Researcher: How does a minibinder grip a surface where a few small hydrophobic side chains sit among many charged ones? That is the problem posed by this site on a DinB superfamily protein from Chthonomonas.

The target sequence is: MPTIQELFAQLVRQEADHLIRHAEATPPDKQIWSPLDKGRTVLDLVQECAYMNGFAAKTLVDRRQPEWSQVEFDRFRAEFNTMEKALARLRTETESLAQAILAFPTEHLNDPVQLPWGVNGTLTVWITIPYWNMCYHLGQVCYVQTLYGDQGYYYGF

The starting binder is: SIEAVFDRASEKLKEGFFKVLEKIKEMIEEAEKKGEKLVIDDIIAFADSKGRLHVSVIFTLIDGDGEEYIANFDIWEEDGKLKIKANRYKR

Co-folded model of the target and the binder:
């Protein structure tokens, strides 16, 4: 039986790969397309996942959630402002996250911590958040793809 | 570059940027009177979640107790209207 740390380190690496493959399959003009001028762009979804994976890595290393700053996220968007840059950053932030999960001490899994949406939880819950965040946003990417007629599977098979 | 972004910016976005610069000038003067400090750190441009162009003026605020904040004025156009939002976060 894998530990929680082993399982989620594997899952974050796998889901980042799925997200990267789908983002790479998105044509350049669709990467910045806002469906109905209301929907999130594929570039935004990749940027957010990259930022959140780094934010999670720091939370796990420190066992304390950093202060959220929209200004720092805006700086991140300004710096990683193309799909190529955003995907490269997603790769590095995901590896930092996977290492932070693998190194996470088992005796601290039940320690209290604030979750991103402001309620109290445990560091075990925090370990799970980047994985399901990427699953959620991959679903959004896939849906954007169907809106322009692409029903492809980009999971590496 | 900021110059390239400014060349593409709407007239409303440019107007908002200059209004923000005038406001920050006033805030610097007010801060000095109180023994506080305001320093402009950066002027950036980015696309938001819906691909809309923003200009953000980012600055550091140090209050009278020496507490440091990162702050900005975020400027964009939405539905033909100028939007300006101020944000502040403790460091």
């Amino acid at each position: 039986m894998p530990t929680i740390q082993e399982l989620f380190a594997q899952l974050v690496r796998q889901e980042a790969d799925h997200l990267i493959r789908h983002a790479e399959a998105t044509p350049p003009d669709k990467q910045i397309w806002s469906p109905l001028d209301k929907g999130r762009t594929v570039l935004d979804l990749v940027q957010e996942c990259a930022y959140m994976n780094g934010f999670a890595a720091k939370t796990l290393v420190d066992r304390r959630q950093p202060e959220w700053s929209q200004v720092e996220f805006d700086r991140f968007r300004a710096e990683f402002n193309t799909m190529e840059k955003a995907l490269a950053r997603l790769r590095t932030e995901t590896e930092s996250l996977a290492q932070a999960i693998l190194a996470f001490p088992t005796e601290h899994l039940n320690d209290p911590v604030q979750l991103p949406w402001g309620v109290n939880g445990t560091l075990t819950v925090w370990i799970t958040i980047p994985y399901w965040n990427m699953c959620y946003h991959l679903g959004q990417v896939c849906y954007v793809q169907t809106l322009y007629g692409d029903q492809g599977y980009y999971y590496g098979f | 570059s900021i110059e390239a972004v400014f060349d593409r910016a709407s007239e409303k976005l440019k107007e908002g940027f200059f209004k923000v610069l005038e406001k920050i000038k006033e805030m610097i003067e007010e801060a000095e009177k109180k023994g506080e400090k305001l320093v402009i750190d950066d002027i950036i441009a980015f696309a938001d979640s819906k691909g809309r162009l923003h200009v953000s003026v980012i600055f550091t605020l140090i209050d009278g107790d020496g507490e440091e904040y990162i702050a900005n004025f975020d400027i964009w156009e939405e539905d033909g209207k100028l939007k300006i939002k101020a944000n502040r976060y403790k460091r």

Modeller: The binder lays its strands against a target helix running through V71, D74, R75 and A78, while a binder loop meets target K38 and T41. All structures and binding effects here are computed, not measured. Each variant is compared with the incumbent, the best design so far.

Researcher: In the binder's first strand, I44 rests against target D74, R75 and A78, and D48 grazes target R77. Does I44A+D48M tighten or loosen the modelled complex?

Modeller: It loosens it greatly, leaving no reliable binding pose. Alanine probably gives up isoleucine's packing against the helix, though either mutation could be responsible.

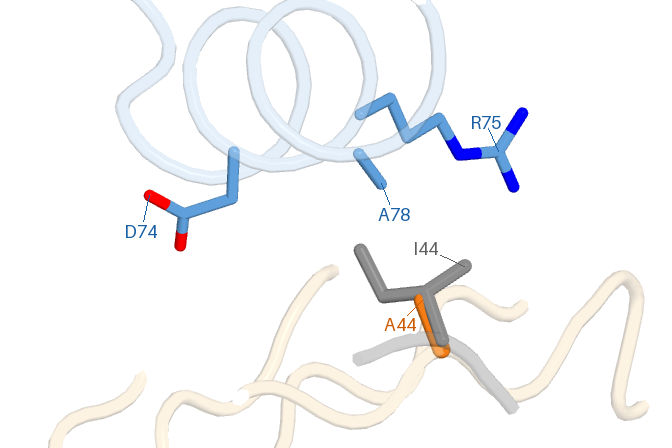
I44A beside target D74, R75 and A78, with the old side chain gray, the new one orange and target residues blue. In every panel, a dashed line is a polar contact in that particular model; the text goes by what most predictions agree on, which may be fewer bonds.

Researcher: Binder G51, in the second strand, makes only slight contact with target T41. Does G51H raise, lower or preserve predicted binding?

Modeller: It raises it, and G51H is carried forward. The histidine lies against target I32, so the gain plausibly comes from reaching a hydrophobic patch that glycine, having no side chain, leaves uncovered.

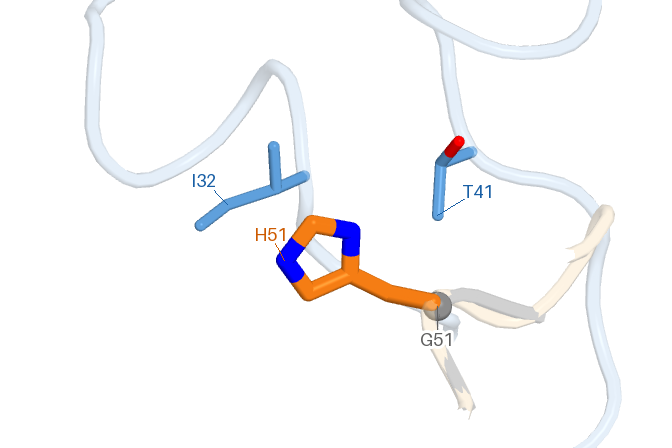
G51H with target I32 and T41.

Researcher: Binder I44 contacts target D74, R75 and A78, and its strand neighbour F46 covers target D74, R77 and A78. True or false: I44R+F46W would outperform the incumbent.

Modeller: False, it is predicted to underperform badly, with no dependable placement on the target. Arginine brings positive charge near target R75, and tryptophan may be too bulky, but their effects cannot be separated.

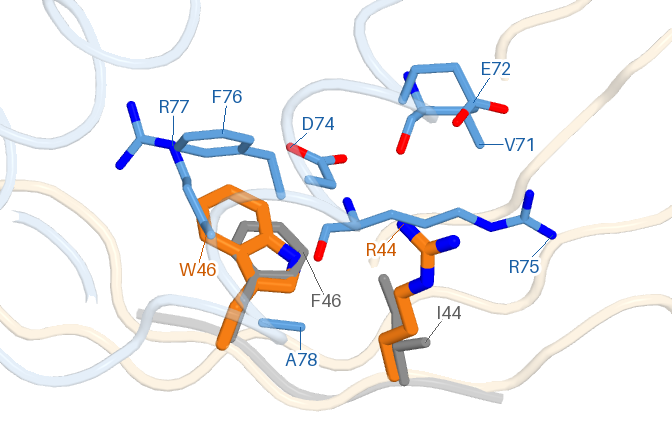
I44R+F46W against the target helix, including D74, R75, R77 and A78.

Researcher: Binder D41, in the first strand, brushes target R75, and binder K90, in the fourth, brushes target E67. Is D41V+K90Y bad news for binding?

Modeller: Yes, very bad news in the prediction, which finds no convincing complex. Each mutation removes a charge opposite to that of its target neighbour, so lost attraction is possible, although neither is tested alone here.

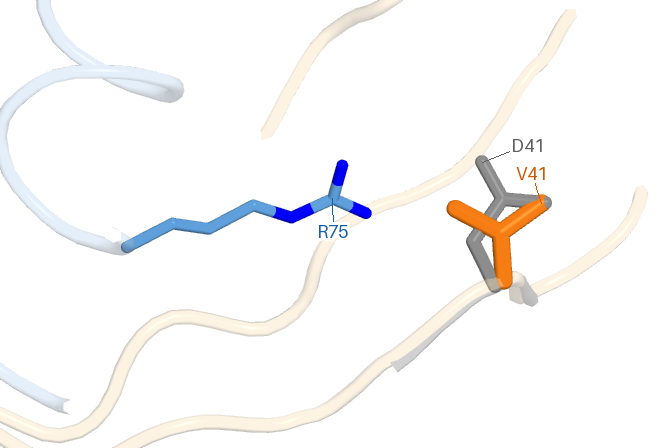
D41V beside target R75.

Researcher: With K90E alone, changing that binder lysine at the fringe of target E67, would the binder hold on more firmly?

Modeller: No, it is expected to hold far less firmly, and its position becomes uncertain. The likely reason is repulsion between the new glutamate and target E67, since charges interact even where side chains hardly meet.

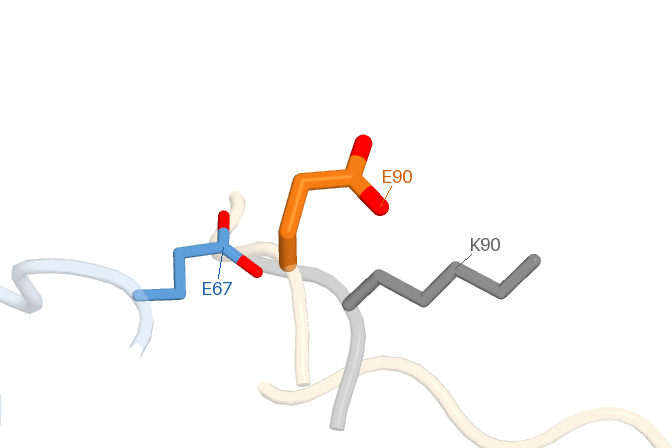
K90E beside target E67.

Researcher: Binder I70, in the third strand, sits against target V71. In the model, does I70R tighten or loosen the complex?

Modeller: It loosens it sharply, and no trustworthy arrangement emerges. Isoleucine and valine make a natural hydrophobic pair. Arginine probably spoils this with a charge that is costly to shield from water.

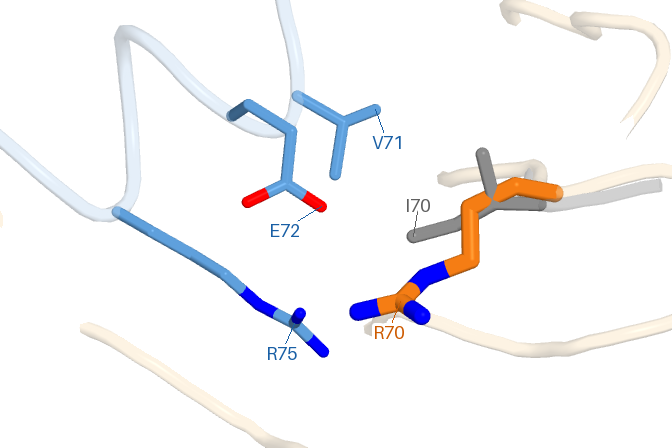
I70R with target V71, E72 and R75.

Researcher: Back at binder K90 and its glancing contact with target E67, does K90M raise, lower or preserve binding?

Modeller: It roughly preserves predicted binding, so the incumbent stays. Methionine grazes target E67 just as lysine does. This suggests that the positive charge is dispensable, and that glutamate's trouble lies in adding a negative one.

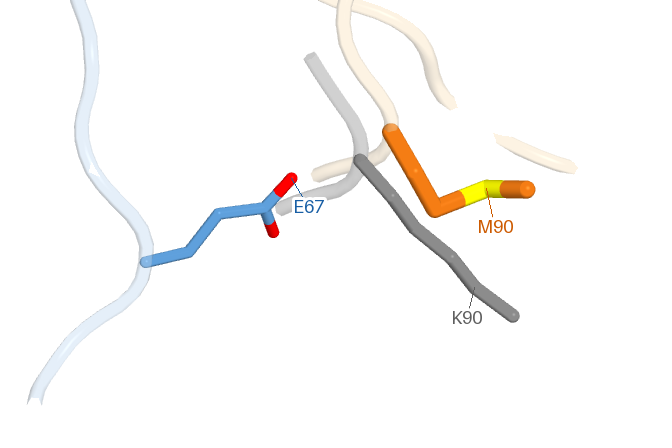
K90M beside target E67.

Researcher: Binder Y89, in the fourth strand, lies across target S69, Q70 and V71. True or false: Y89P would bind better than the incumbent.

Modeller: False, computed binding is far worse, with no clear docking position. Proline removes the aromatic ring and also lacks the backbone NH used in strand pairing, so it may distort the strand itself.

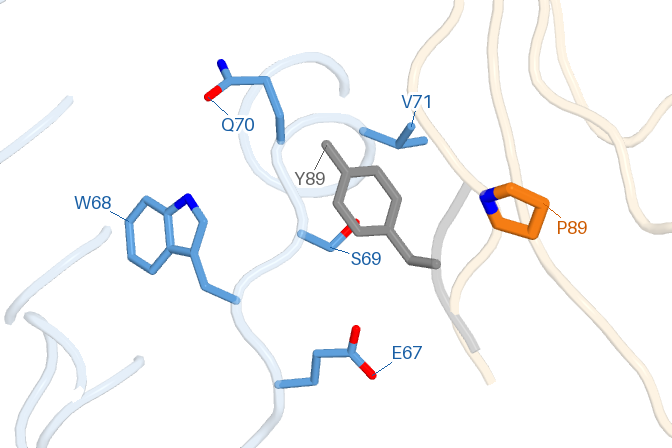
Y89P with target E67 through V71.

Researcher: Binder F46 covers target D74, R77 and A78, while K50, in the binder loop, leans on target K38. Is F46M+K50S bad news?

Modeller: Yes, predicted binding falls steeply, and the pose is too uncertain to read contacts from. Flexible methionine may be a poor substitute for a flat, rigid ring, but this pair alone cannot assign the blame.

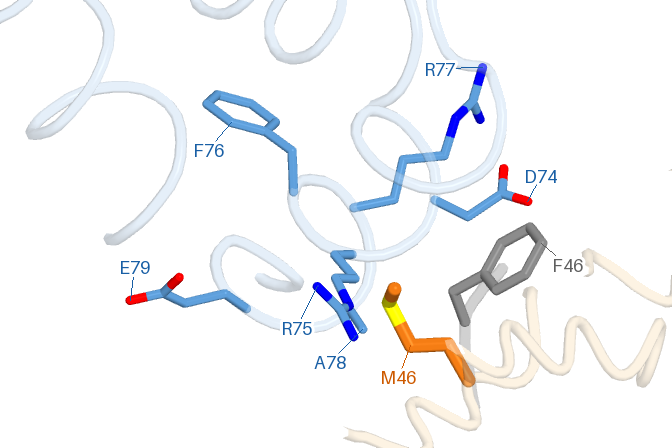
F46M with target D74 through E79.

Researcher: Binder D48 only just reaches target R77. Would D48S give a firmer hold?

Modeller: No, a much weaker one in the model. So slight a contact hardly explains so large a loss. Aspartate may offer longer-range attraction to the arginine, or steady the adjoining binder loop. It also means that I44A cannot be assumed to explain the I44A+D48M result.

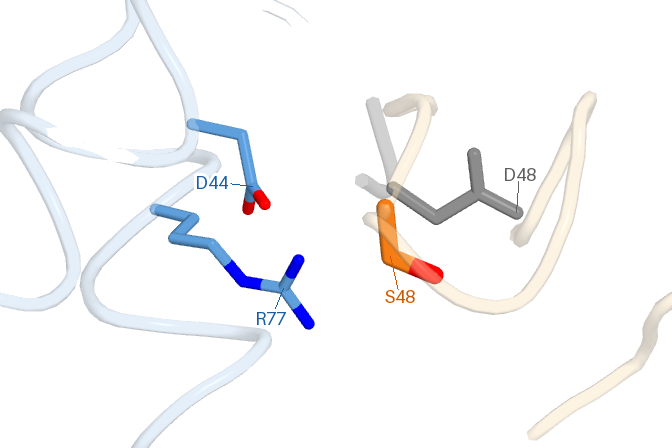
D48S with target D44 and R77.

Researcher: Binder K50 rests on target K38, and binder Y89 on target S69, Q70 and V71. Does K50S+Y89D tighten or loosen the complex?

Modeller: Neither; modelled binding is about the same, and the pair is not kept. S50 still touches target K38 and hydrogen-bonds to the backbone of K38 and G39. D89 contacts and hydrogen-bonds to target S69, but loses Q70 and V71. New polar bonds may offset lost packing. Serine's acceptability here also casts suspicion on F46M in the earlier pair.

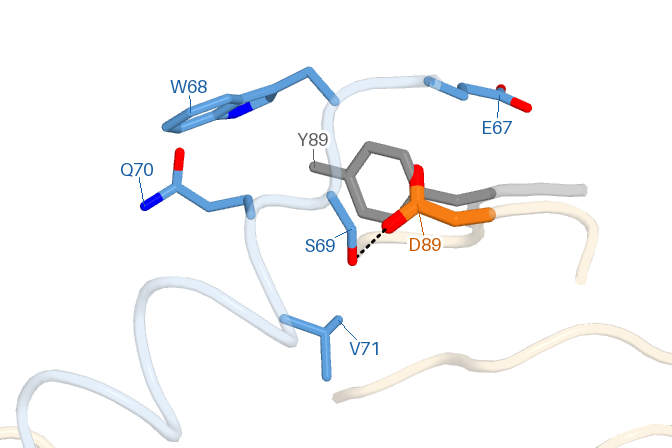
Y89D with target E67 through V71.

Researcher: Binder I58, in the second strand, nestles against target V71 and R75. True or false: I58Q would outperform the incumbent.

Modeller: False, it is predicted to fall far behind, without a credible bound structure. Isoleucine suits both the valine and the hydrocarbon stem of the arginine. Glutamine's amide probably gives up water there without gaining hydrogen bonds in return.

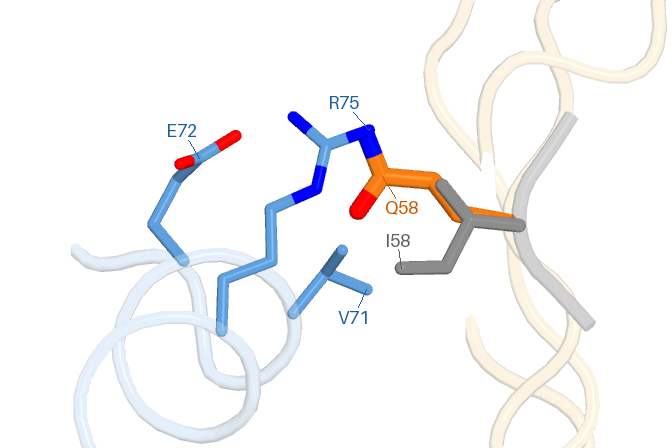
I58Q with target V71, E72 and R75.

Researcher: Binder I2, in the first helix, has no consistent target contact, and binder K90 skims target E67. Is I2F+K90L bad news for binding?

Modeller: No, it is good news in the prediction, and this variant becomes the incumbent. F2 makes no lasting target contact either, and L90 still only skims E67, so the contacts do not explain the gain. Either mutation might steady the binder's fold, but neither can be credited alone.

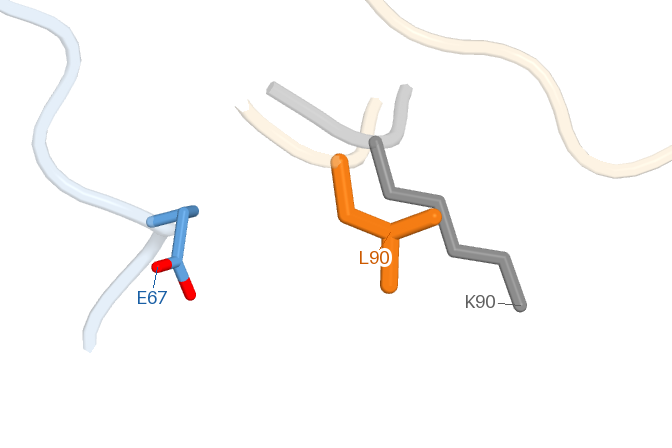
K90L beside target E67.

Researcher: Binder K50 still leans on target K38. Would the binder hold more firmly with K50D?

Modeller: No, far less firmly by computation, with no well-defined pose. Aspartate might look like a partner for K38, but target D37 and D44 are also in this region and could repel it. That would fit neutral serine being tolerated in K50S+Y89D.

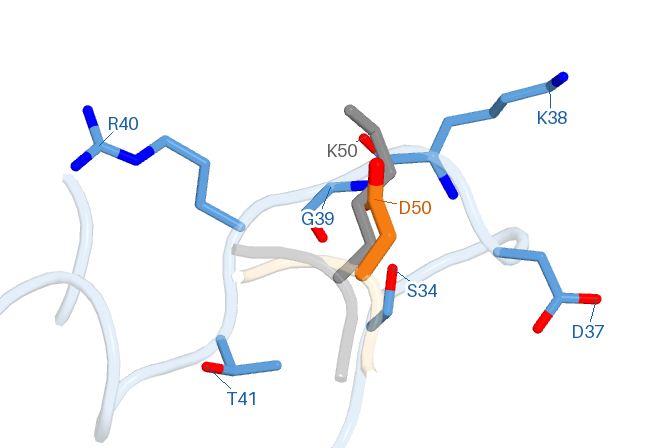
K50D with the target loop, including D37, K38, G39 and T41.

Researcher: In the incumbent, binder Y89 contacts target S69 and V71, and binder L90 lightly touches target E67. Does Y89L+L90S tighten or loosen the modelled complex?

Modeller: It loosens it severely, and the binder cannot be placed with confidence. Losing an aromatic ring and the neighbouring hydrophobic side chain together may unsettle the fourth strand, though each mutation's share is unknown.

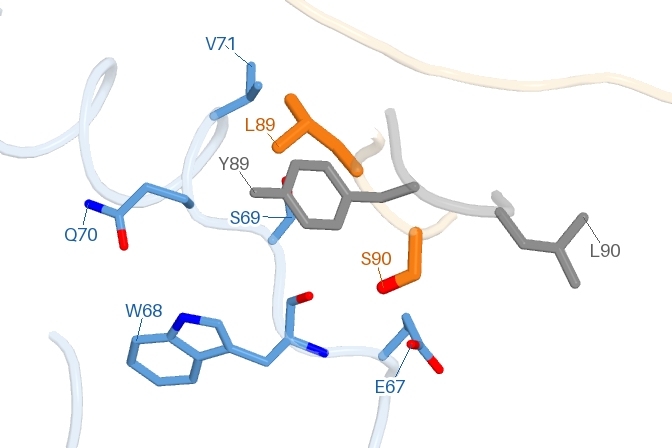
Y89L+L90S with target E67 through V71.

Researcher: Binder N72, in the third strand, sits against target V71. Does N72E raise, lower or preserve predicted binding?

Modeller: It lowers it greatly. Glutamate is longer and negatively charged, in a region where binder D74 already lies close to target D74. Adding another acid probably worsens that repulsion.

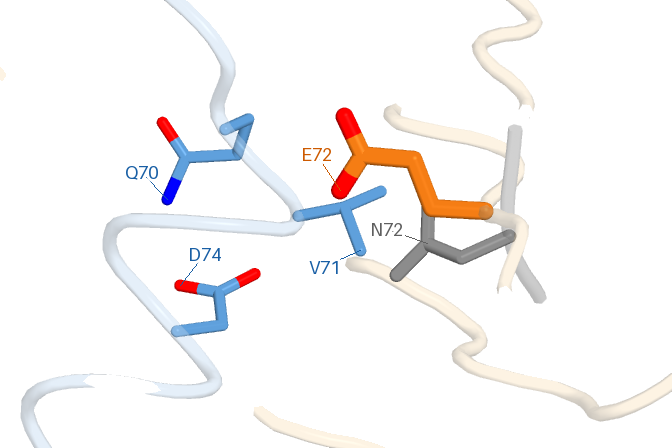
N72E with target Q70, V71 and D74.

Researcher: Binder R52, in the second strand, makes no persistent contact with the target. True or false: R52L would outperform the incumbent.

Modeller: False, it is expected to do far worse, and no reliable complex emerges. Direct contacts offer no explanation. The arginine might support the binder's own structure or attract target D37 from a distance.

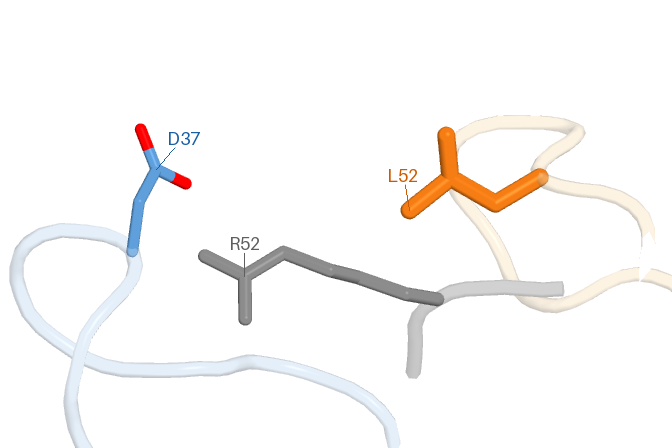
R52L with target D37.

Researcher: Which design comes out best overall?

Modeller: The one carrying I2F+G51H+K90L, which is predicted to bind far better than the starting design and has a confidently modelled interface.

Its sequence is: SFEAVFDRASEKLKEGFFKVLEKIKEMIEEAEKKGEKLVIDDIIAFADSKHRLHVSVIFTLIDGDGEEYIANFDIWEEDGKLKIKANRYLR

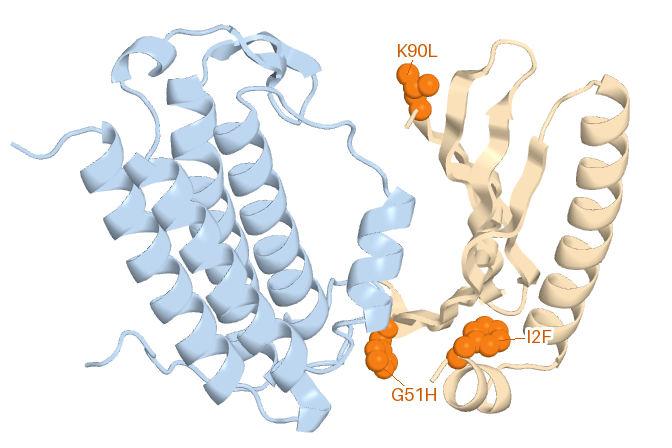
The whole final complex, with the target pale blue, the binder pale orange and side chains that differ from the start as orange spheres.

Researcher: What does this target want from a binder?

Modeller: The predictions favor a hydrophobic strand surface against the target helix: binder I44 and F46 around target A78, and binder I58 and I70 on target V71, with neutral N72 alongside. The case for nonpolar side chains is clearest at 58 and 70, since 44 and 46 change only in paired mutations.

At the target loop, the favored design keeps the backbone hydrogen bond between binder S49 and target T41, and adds histidine at 51 to reach target I32. Binder K50 and Y89 supply packing at the edges, although hydrogen-bonding serine and aspartate together do about as well. Binder position 90 accepts lysine or methionine, and leucine is favored in company with F2.

The predictions argue against acids at binder positions 50, 72 and 90, glutamine at 58, arginine at 70 and proline at 89. They also favor retaining binder D48 and R52, because a residue with little or no target contact can still be costly to replace.